The site on this target, a gammaproteobacterial peptidase S24/S26A/S26B/S26C domain-containing protein, posed a mixed chemical problem. Its strands presented nonpolar side chains beside an acidic glutamate, while a nearby stretch was crowded with arginines, so the antibody Fv had to accommodate greasy surface and charges of both signs. All structures and outcomes described here came from computation, and no affinity was measured.

Target sequence: MSPISLQVLGDSMAPEFPDGCVVVSEPAGAVHDGCYVIADYKGETILRQLRLTAGEWYLEPLNSKYPHLKIDGPENIRGIVIQRAGRRRADRRSYL

Starting Fv: VH: EVQLVESGGGLVQPGGSLRLSCAASGFTFDHSFQSWVRQAPGKGLEWVSLILYLGSTLYADSVKGRFIISRDNSKNTLYLQMNSLRAEDTAVYYCARFNLIEDEVVWGQGTTVTVSS VL: DIQLTQSPSFLSASVGDRVTITCRASQGIGFLLAWYQQKPGKAPKLLIYGADDLQSGVPSRFSGSGSGTEFKLTISSLQPEDFATYYCQQYLISERYTFGQGTRLEIK

The two are predicted to dock like this:
């Protein structure tokens, strides 16, 4: 698996990942509750927060207008977001 | 102040191996990408390899399968293991630390690798 | 891989001239382009990041512009210390890093 850069489209992860921002992810052997992930869901590549609750795996939006998405396990996860890339310094952030 | 110092360069025959080191001082590793970049005599800069925050590695096609980037965070040291060396690998090898959060790039002084019979 | 092609490869100019160097990417890289200056026997020095942001300590006569596939480095009034080779570099991580072939700038 390779690192992925993804431009965020829409507001599902606002305010932390606003429309148009770029995220960098890298593959990880393990994920944890609350990390931000690039995942495949029903043929689409999306950015979500991973929630691990009572043995269940969820891809959660930060914007409450969007649904929580149940997944079967780690095979949907392409990587953990390590950086929010931005044109200006104020738009950049590390997630490690 | 951050400083990077490369070592391990030298003369080696084709097919040989060499291990380059890049010792970091003035910091512990942070949220930055670490890389090797080389420059053949009279030629331009060529990116060689990159290691990311979680240890993911990327290689230029010209070195993939022959070179191995690694790091030892306890020693603040980046390595490049170079195997099956060829004449076209002759270059000055720089280590570089790219801090894309702070928009800083720190380069070492370079170490010279000469691959010749 | 993303190829970066610089033009011209060689440029001769006089002190005081306005100089423009172009970098063209084989596919879109957004704003993820840096410009470096390298003098003989020295490591490269970062001039511009994010296509148009001037690195701290770099003289204001240097400027960058562009996005997507076409980028320019401009020196508004060439000084004797600007004699060097200039490289563009893309840093879109999923496409690995690449450098342009370089532009050697010499003083007439």
């Amino acid at each position: 698996m390779s690192p992925i850069s993804l431009q965020v489209l829409g507001d599902s992860m606002a305010p932390e990942f606003p429309d148009g921002c770029v995220v960098v992810s890298e593959p990880a052997g393990a994920v944890h509750d609350g990390c931000y992930v690039i995942a495949d869901y029903k043929g689409e590549t999306i950015l979500r927060q991973l929630r691990l609750t009572a043995g269940e795996w969820y891809l959660e939006p930060l914007n409450s207008k969007y649904p929580h998405l149940k997944i079967d396990g780690p095979e949907n996860i392409r990587g953990i977001v390590i950086q929010r890339a931005g044109r200006r310094r104020a738009d950049r952030r590390s997630y490690l | 102040e951050v400083q990077l110092v490369e070592s391990g360069g030298g003369l080696v025959q084709p097919g040989g191996s060499l291990r380059l080191s890049c010792a970091a001082s003035g910091f512990t590793f942070d949220h930055s990408f670490q890389s090797w970049v080389r420059q053949a005599p009279g030629k331009g800069l060529e990116w060689v390899s990159l290691i990311l925050y979680l240890g993911s590695t990327l290689y230029a096609d010209s070195v993939k399968g022959r070179f191995i980037i690694s790091r030892d965070n306890s020693k603040n040291t980046l390595y490049l293991q170079m195997n099956s060396l060829r004449a076209e690998d002759t270059a000055v090898y720089y280590c570089a630390r790219f801090n894309l959060i702070e928009d800083e790039v720190v380069w070492g002084q370079g170490t010279t690798v000469t691959v010749s019979s | 891989d993303i190829q970066l092609t610089q033009s011209p490869s060689f440029l001769s100019a006089s002190v005081g001239d306005r100089v423009t160097i172009t970098c063209r990417a084989s596919q879109g890289i957004g704003f993820l382009l840096a410009w470096y200056q390298q003098k003989p026997g020295k490591a490269p020095k970062l001039l511009i990041y994010g296509a148009d942001d001037l690195q701290s300590g770099v003289p204001s006569r240097f400027s960058g512009s562009g996005s997507g596939t076409e980028f320019k480095l401009t020196i508004s009034s060439l000084q004797p210390e600007d004699f060097a080779t200039y490289y563009c570099q893309q840093y879109l991580i999923s496409e690995r890093y690449t450098f342009g072939q370089g532009t050697r700038l010499e003083i007439k």

Binder residues carry H: for the heavy chain or L: for the light chain, target residues have no prefix, and numbering is sequential along each chain. Each variant was built from and compared with the current lead, initially the starting Fv.

The replacement H:L52->H was expected to give a much weaker binder. The CDR-H2 leucine had rested against P3 and E26, whereas the histidine variant could not be placed reliably on the target. A rigid, polar ring may have been a poor fit for this space.

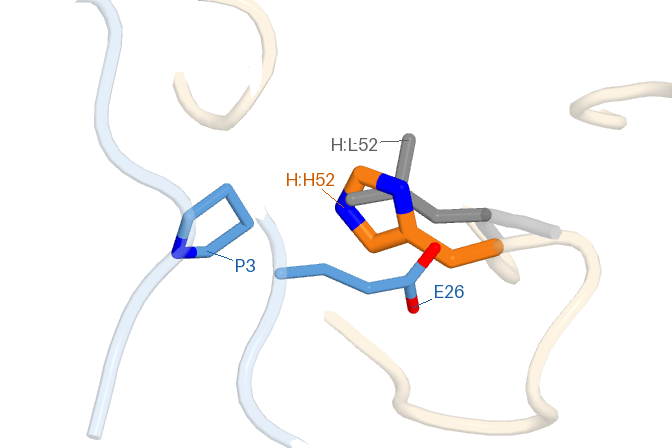
H:L52->H overlaid on the earlier pose near P3 and E26, with the old side chain gray, the new one orange and target residues blue. Each close-up shows one of several predicted models, with close polar atoms joined by dashes; the description keeps to bonds found in a majority of the models.

With L:Y49->D, the Fv was expected to be a stronger binder. This framework tyrosine had only grazed R89 and R92, but aspartate formed salt bridges with both, suggesting that a carboxylate suited the basic patch. L:D53 also engaged R89, although L:D52 lost its bridge to R88. The variant became the current lead.

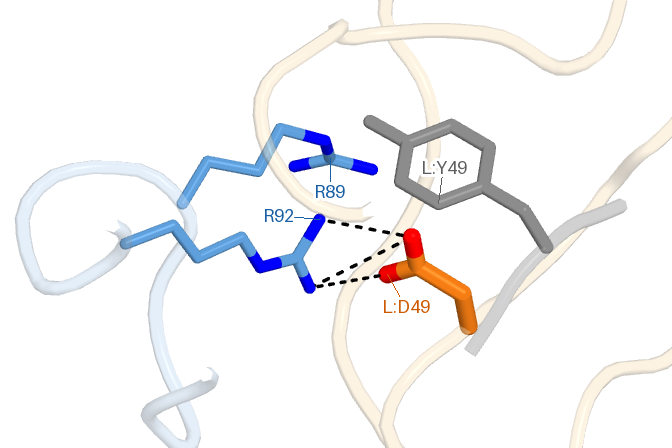
L:Y49->D beside target R89 and R92.

Combining H:Y53->L and H:L54->F gave what was expected to be a weaker binder. Both CDR-H2 positions kept their backbone hydrogen bonds to E26 and their packing partners, including I82. Elsewhere, H:S56 lost contact with P3 and L:D53 lost its backbone hydrogen bond to R89, while L:D52 regained R88. These shifts did not identify which replacement was responsible.

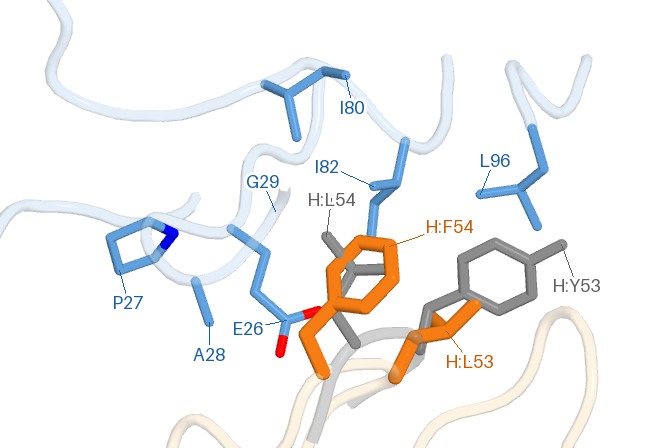
H:Y53->L and H:L54->F with target E26, A28, I80, I82 and L96.

A much weaker binder was predicted for H:L52->K. The leucine's packing against P3 and E26 gave way to a complex with no dependable geometry. Lysine might in principle have paired with E26, but the result suggested that nonpolar fit mattered more here.

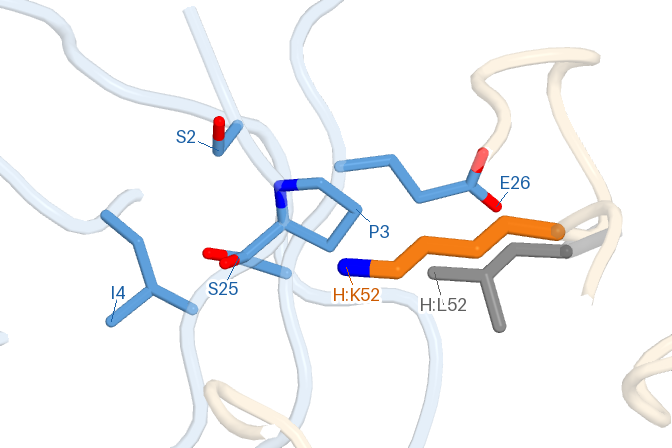
H:L52->K overlaid on the earlier pose near target P3, I4 and E26.

H:Y53->G together with L:D49->G left predicted binding about the same. H:G53 kept the backbone bond to E26 but gave up I82 and L96, and L:G49 lost the bridges to R89 and R92. New contacts may have compensated: L:F31 reached A85, L:D52 paired with R88, and the L:G66 backbone bonded to R87. The current lead was retained.

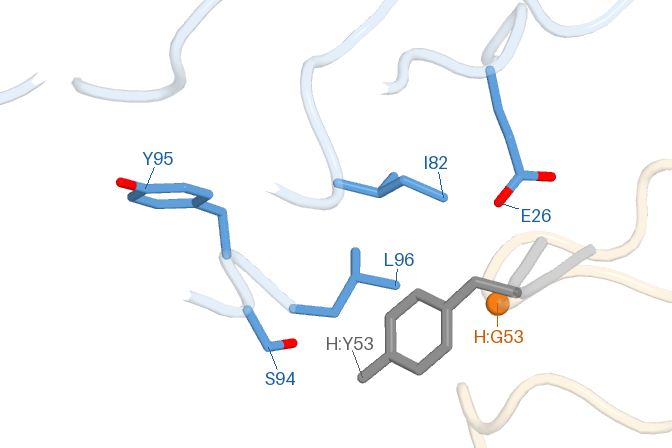
H:Y53->G with target E26, I82, S94 and L96.

The H:L58->K variant was expected to be a weaker binder. Lysine still lay against P3, as the CDR-H2 leucine had, and the only loss was the backbone bond from L:D53 to R89. The contacts explained little, though a charge beside the nonpolar proline ring may have been unfavorable.

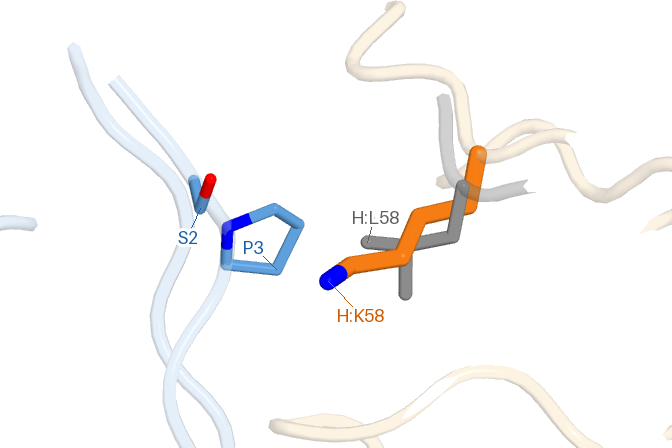
H:L58->K beside target S2 and P3.

Pairing H:L58->I with L:F31->W produced a comparable predicted binder. Isoleucine preserved the P3 contact, and the larger CDR-L1 ring added V22 and A85 to its existing partners, G86 and R87. However, H:D103 lost its bridge to R89 and L:D53 its backbone bond there, possibly offsetting the extra packing. Neither replacement was kept.

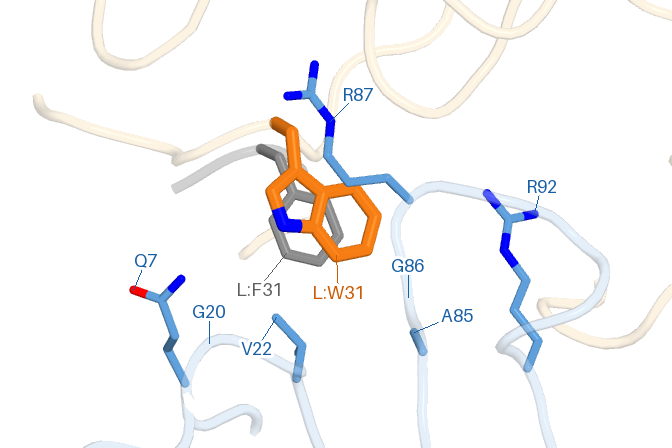
L:F31->W with target V22, A85, G86 and R87.

H:L52->I with L:I93->P was expected to make the Fv a much weaker binder. H:I52 still touched P3 and E26, and L:P93 in CDR-L3 still touched V24. Around them, the H:G55 backbone bond to E26 and the L:F31 contact with G86 were among the losses. Isoleucine's branching or proline's constrained backbone could have disturbed the loops, but their effects were not separable.

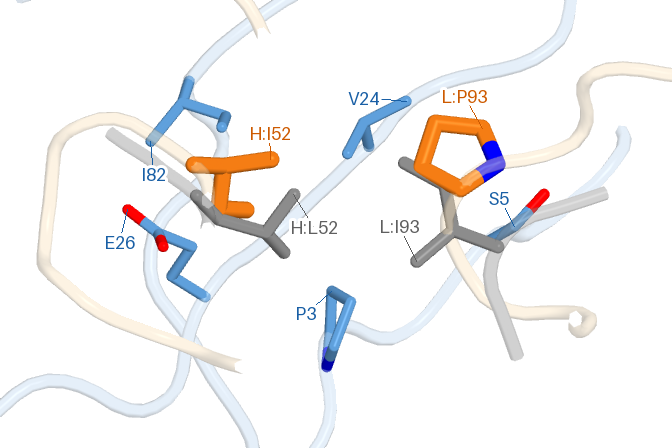
H:L52->I and L:I93->P with target P3, V24 and E26.

The variant carrying H:L52->R and L:D53->E was likewise expected to be a much weaker binder. No trustworthy complex emerged to replace the one in which H:L52 met P3 and E26 and L:D53 bridged to R89. The earlier histidine and lysine results made arginine the likelier cause, although the longer CDR-L2 acid was not tested alone.

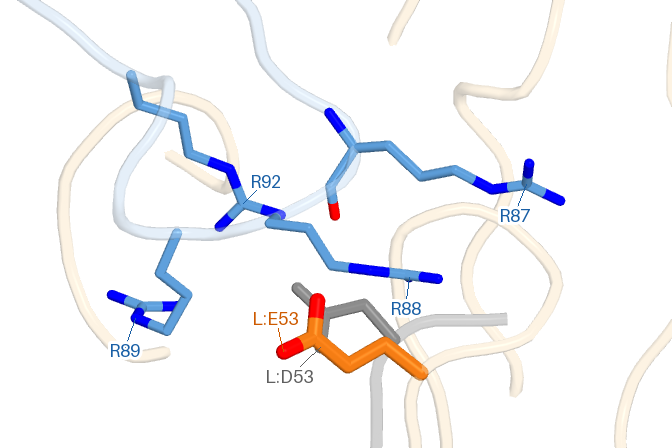
L:D53->E near target R87, R88, R89 and R92.

H:N99->S and L:L92->G together yielded a weaker predicted binder. Both original residues had made only marginal contact. The CDR-H3 serine now hydrogen-bonded to Q83, and the CDR-L3 glycine backbone to S5, but H:D103 lost its bridge to R89 amid other rearrangements at the arginines. The added hydrogen bonds apparently did not outweigh the cost, which may have included greater loop flexibility.

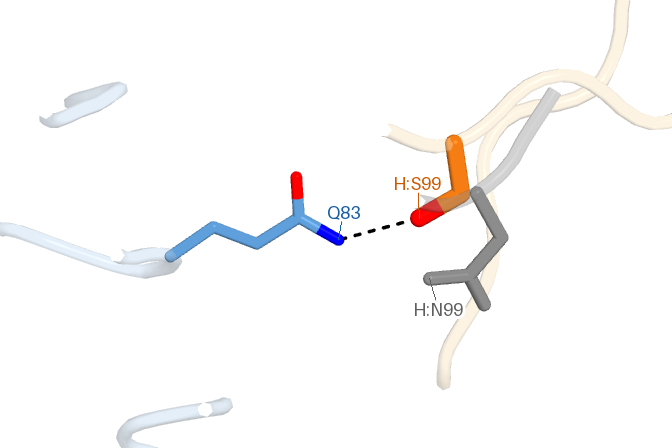
H:N99->S beside target Q83.

Introducing L:G30->L and L:S94->T was expected to produce a stronger binder. The CDR-L1 glycine had lacked a persistent partner, whereas leucine lay against Q7. In CDR-L3, serine had merely brushed P3, I4 and S5, while threonine packed against I4 and hydrogen-bonded to the S5 backbone, plausibly by offering both a methyl and a hydroxyl. L:F31 also gained A85, and L:D52 regained R88. Both replacements entered the current lead, with their separate contributions unresolved.

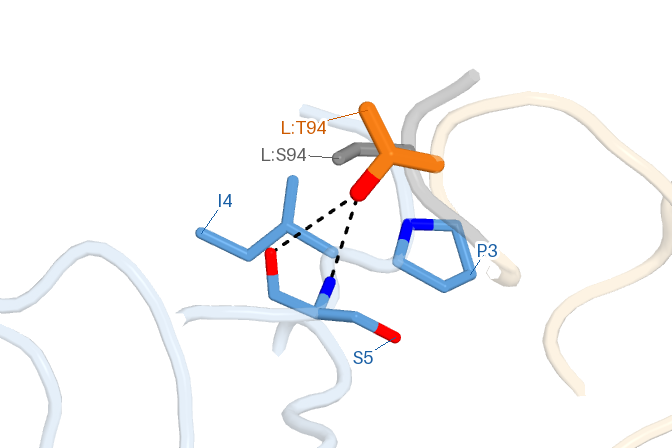
L:S94->T with target P3, I4 and S5.

The combination of H:L54->F and H:D103->G was expected to be a stronger binder. Phenylalanine retained E26 and I82 and exchanged L96 for A28 and I80, spreading over a nonpolar patch. In CDR-H3, glycine surrendered the aspartate's bridge to R89. H:H31 picked up L96, and L:I93 packed against S5. The ring was a plausible contributor, but it was never isolated and had appeared earlier in a less favorable pair. Both replacements were carried forward.

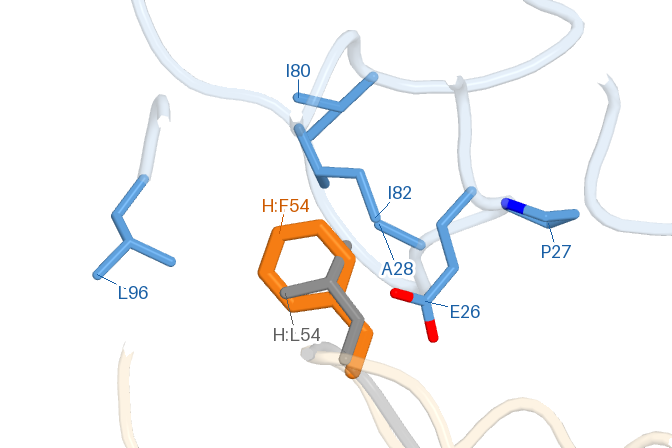
H:L54->F with target E26, A28, I80, I82 and L96.

For H:Y53->L with L:T94->P, the prediction was a weaker binder. In this lead, the tyrosine hydrogen-bonded to Q83 and S94 and touched L96; leucine lost these contacts while keeping E26 and I82. Proline retained I4 but had no hydroxyl for the S5 backbone. H:F54 also lost I80, and new CDR-H3 contacts evidently did not compensate.

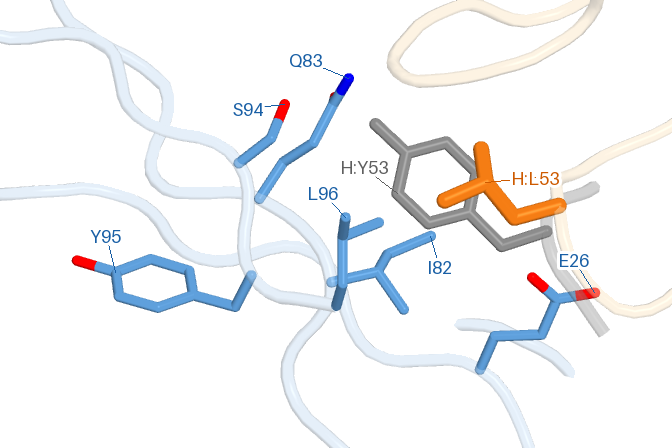
H:Y53->L with target E26, I82, Q83, S94 and L96.

Making L:I93->L and L:R96->P was expected to leave a weaker binder. Leucine kept the backbone bond to S5, but its packing moved from P3, I4 and S5 to V24, and L:T94 lost I4. The L:G66 bond to R87 also disappeared. Neither residue at L:96 contacted the target consistently, so any effect of that proline was probably exerted through the shape of CDR-L3.

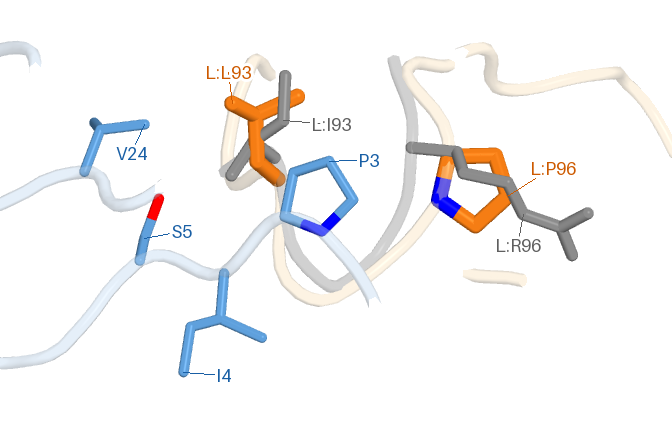
L:I93->L and L:R96->P with target P3, I4, S5 and V24.

With L:L54->W and L:T94->P, the Fv was expected to be an equivalent binder. The CDR-L2 leucine had scarcely reached R89, whereas tryptophan formed a backbone hydrogen bond to it. Proline again kept I4 and lost the side-chain bond to S5, but L:I93 gained a backbone-to-backbone bond with S5 in place of packing. The gains and losses may have balanced, and the current lead was unchanged.

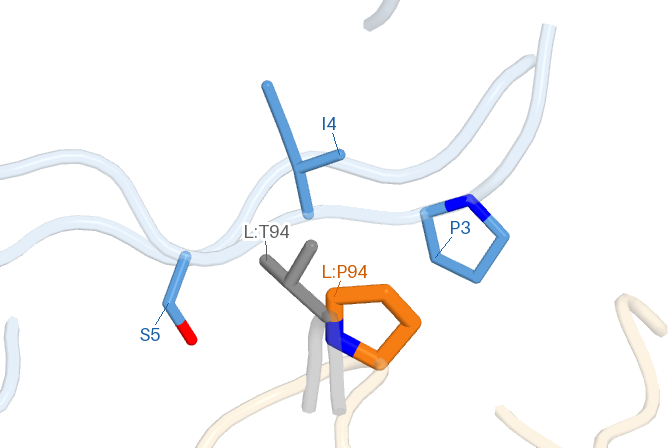
L:T94->P with target P3, I4 and S5.

The best design overall carried H:L54->F, H:D103->G, L:G30->L, L:Y49->D and L:S94->T. Its interface was modelled with confidence, and it was expected to be a much stronger binder than the starting Fv.

Final Fv: VH: EVQLVESGGGLVQPGGSLRLSCAASGFTFDHSFQSWVRQAPGKGLEWVSLILYFGSTLYADSVKGRFIISRDNSKNTLYLQMNSLRAEDTAVYYCARFNLIEGEVVWGQGTTVTVSS VL: DIQLTQSPSFLSASVGDRVTITCRASQGILFLLAWYQQKPGKAPKLLIDGADDLQSGVPSRFSGSGSGTEFKLTISSLQPEDFATYYCQQYLITERYTFGQGTRLEIK

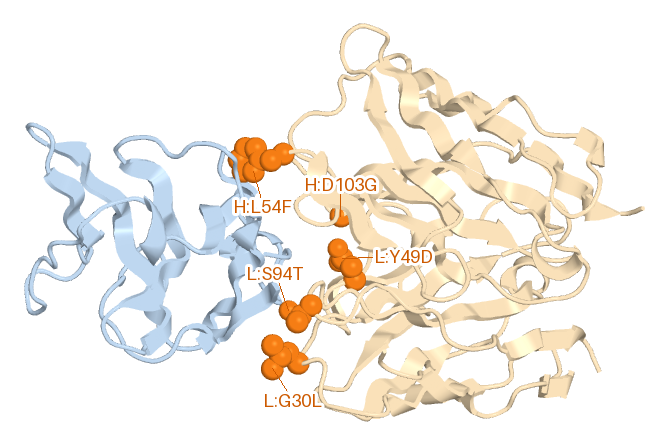
The whole final complex, with the target pale blue, the binder pale orange and side chains that differ from the start as orange spheres.

Overall, the predictions favored a CDR-H2 that held E26 through backbone hydrogen bonds and H:S56, flanked by nonpolar packing. Leucine was preferred at H:52, where every variant with another residue fared far worse, and an aliphatic side chain suited H:58 beside P3. H:F54 covered A28, I80 and I82, while H:F33 and H:I101 packed around Q83. H:Y53 combined packing with hydrogen bonds; both variants with leucine there fared worse, although glycine was tolerated in one combination.

On the light chain, the predictions favored acids facing the arginines, with L:D49 and L:D53 at R89 and R92 and L:D52 at R87. Only L:D49 showed a benefit in isolation, and even it could be removed in one pair without a net loss. The favored design also placed L:L30 and the aromatic L:F31 against V22, and the beta-branched L:I93 and L:T94 along the P3 to S5 segment. The clearest things to avoid were polar or basic side chains at H:52 and lysine at H:58, with more tentative evidence against replacing L:I93.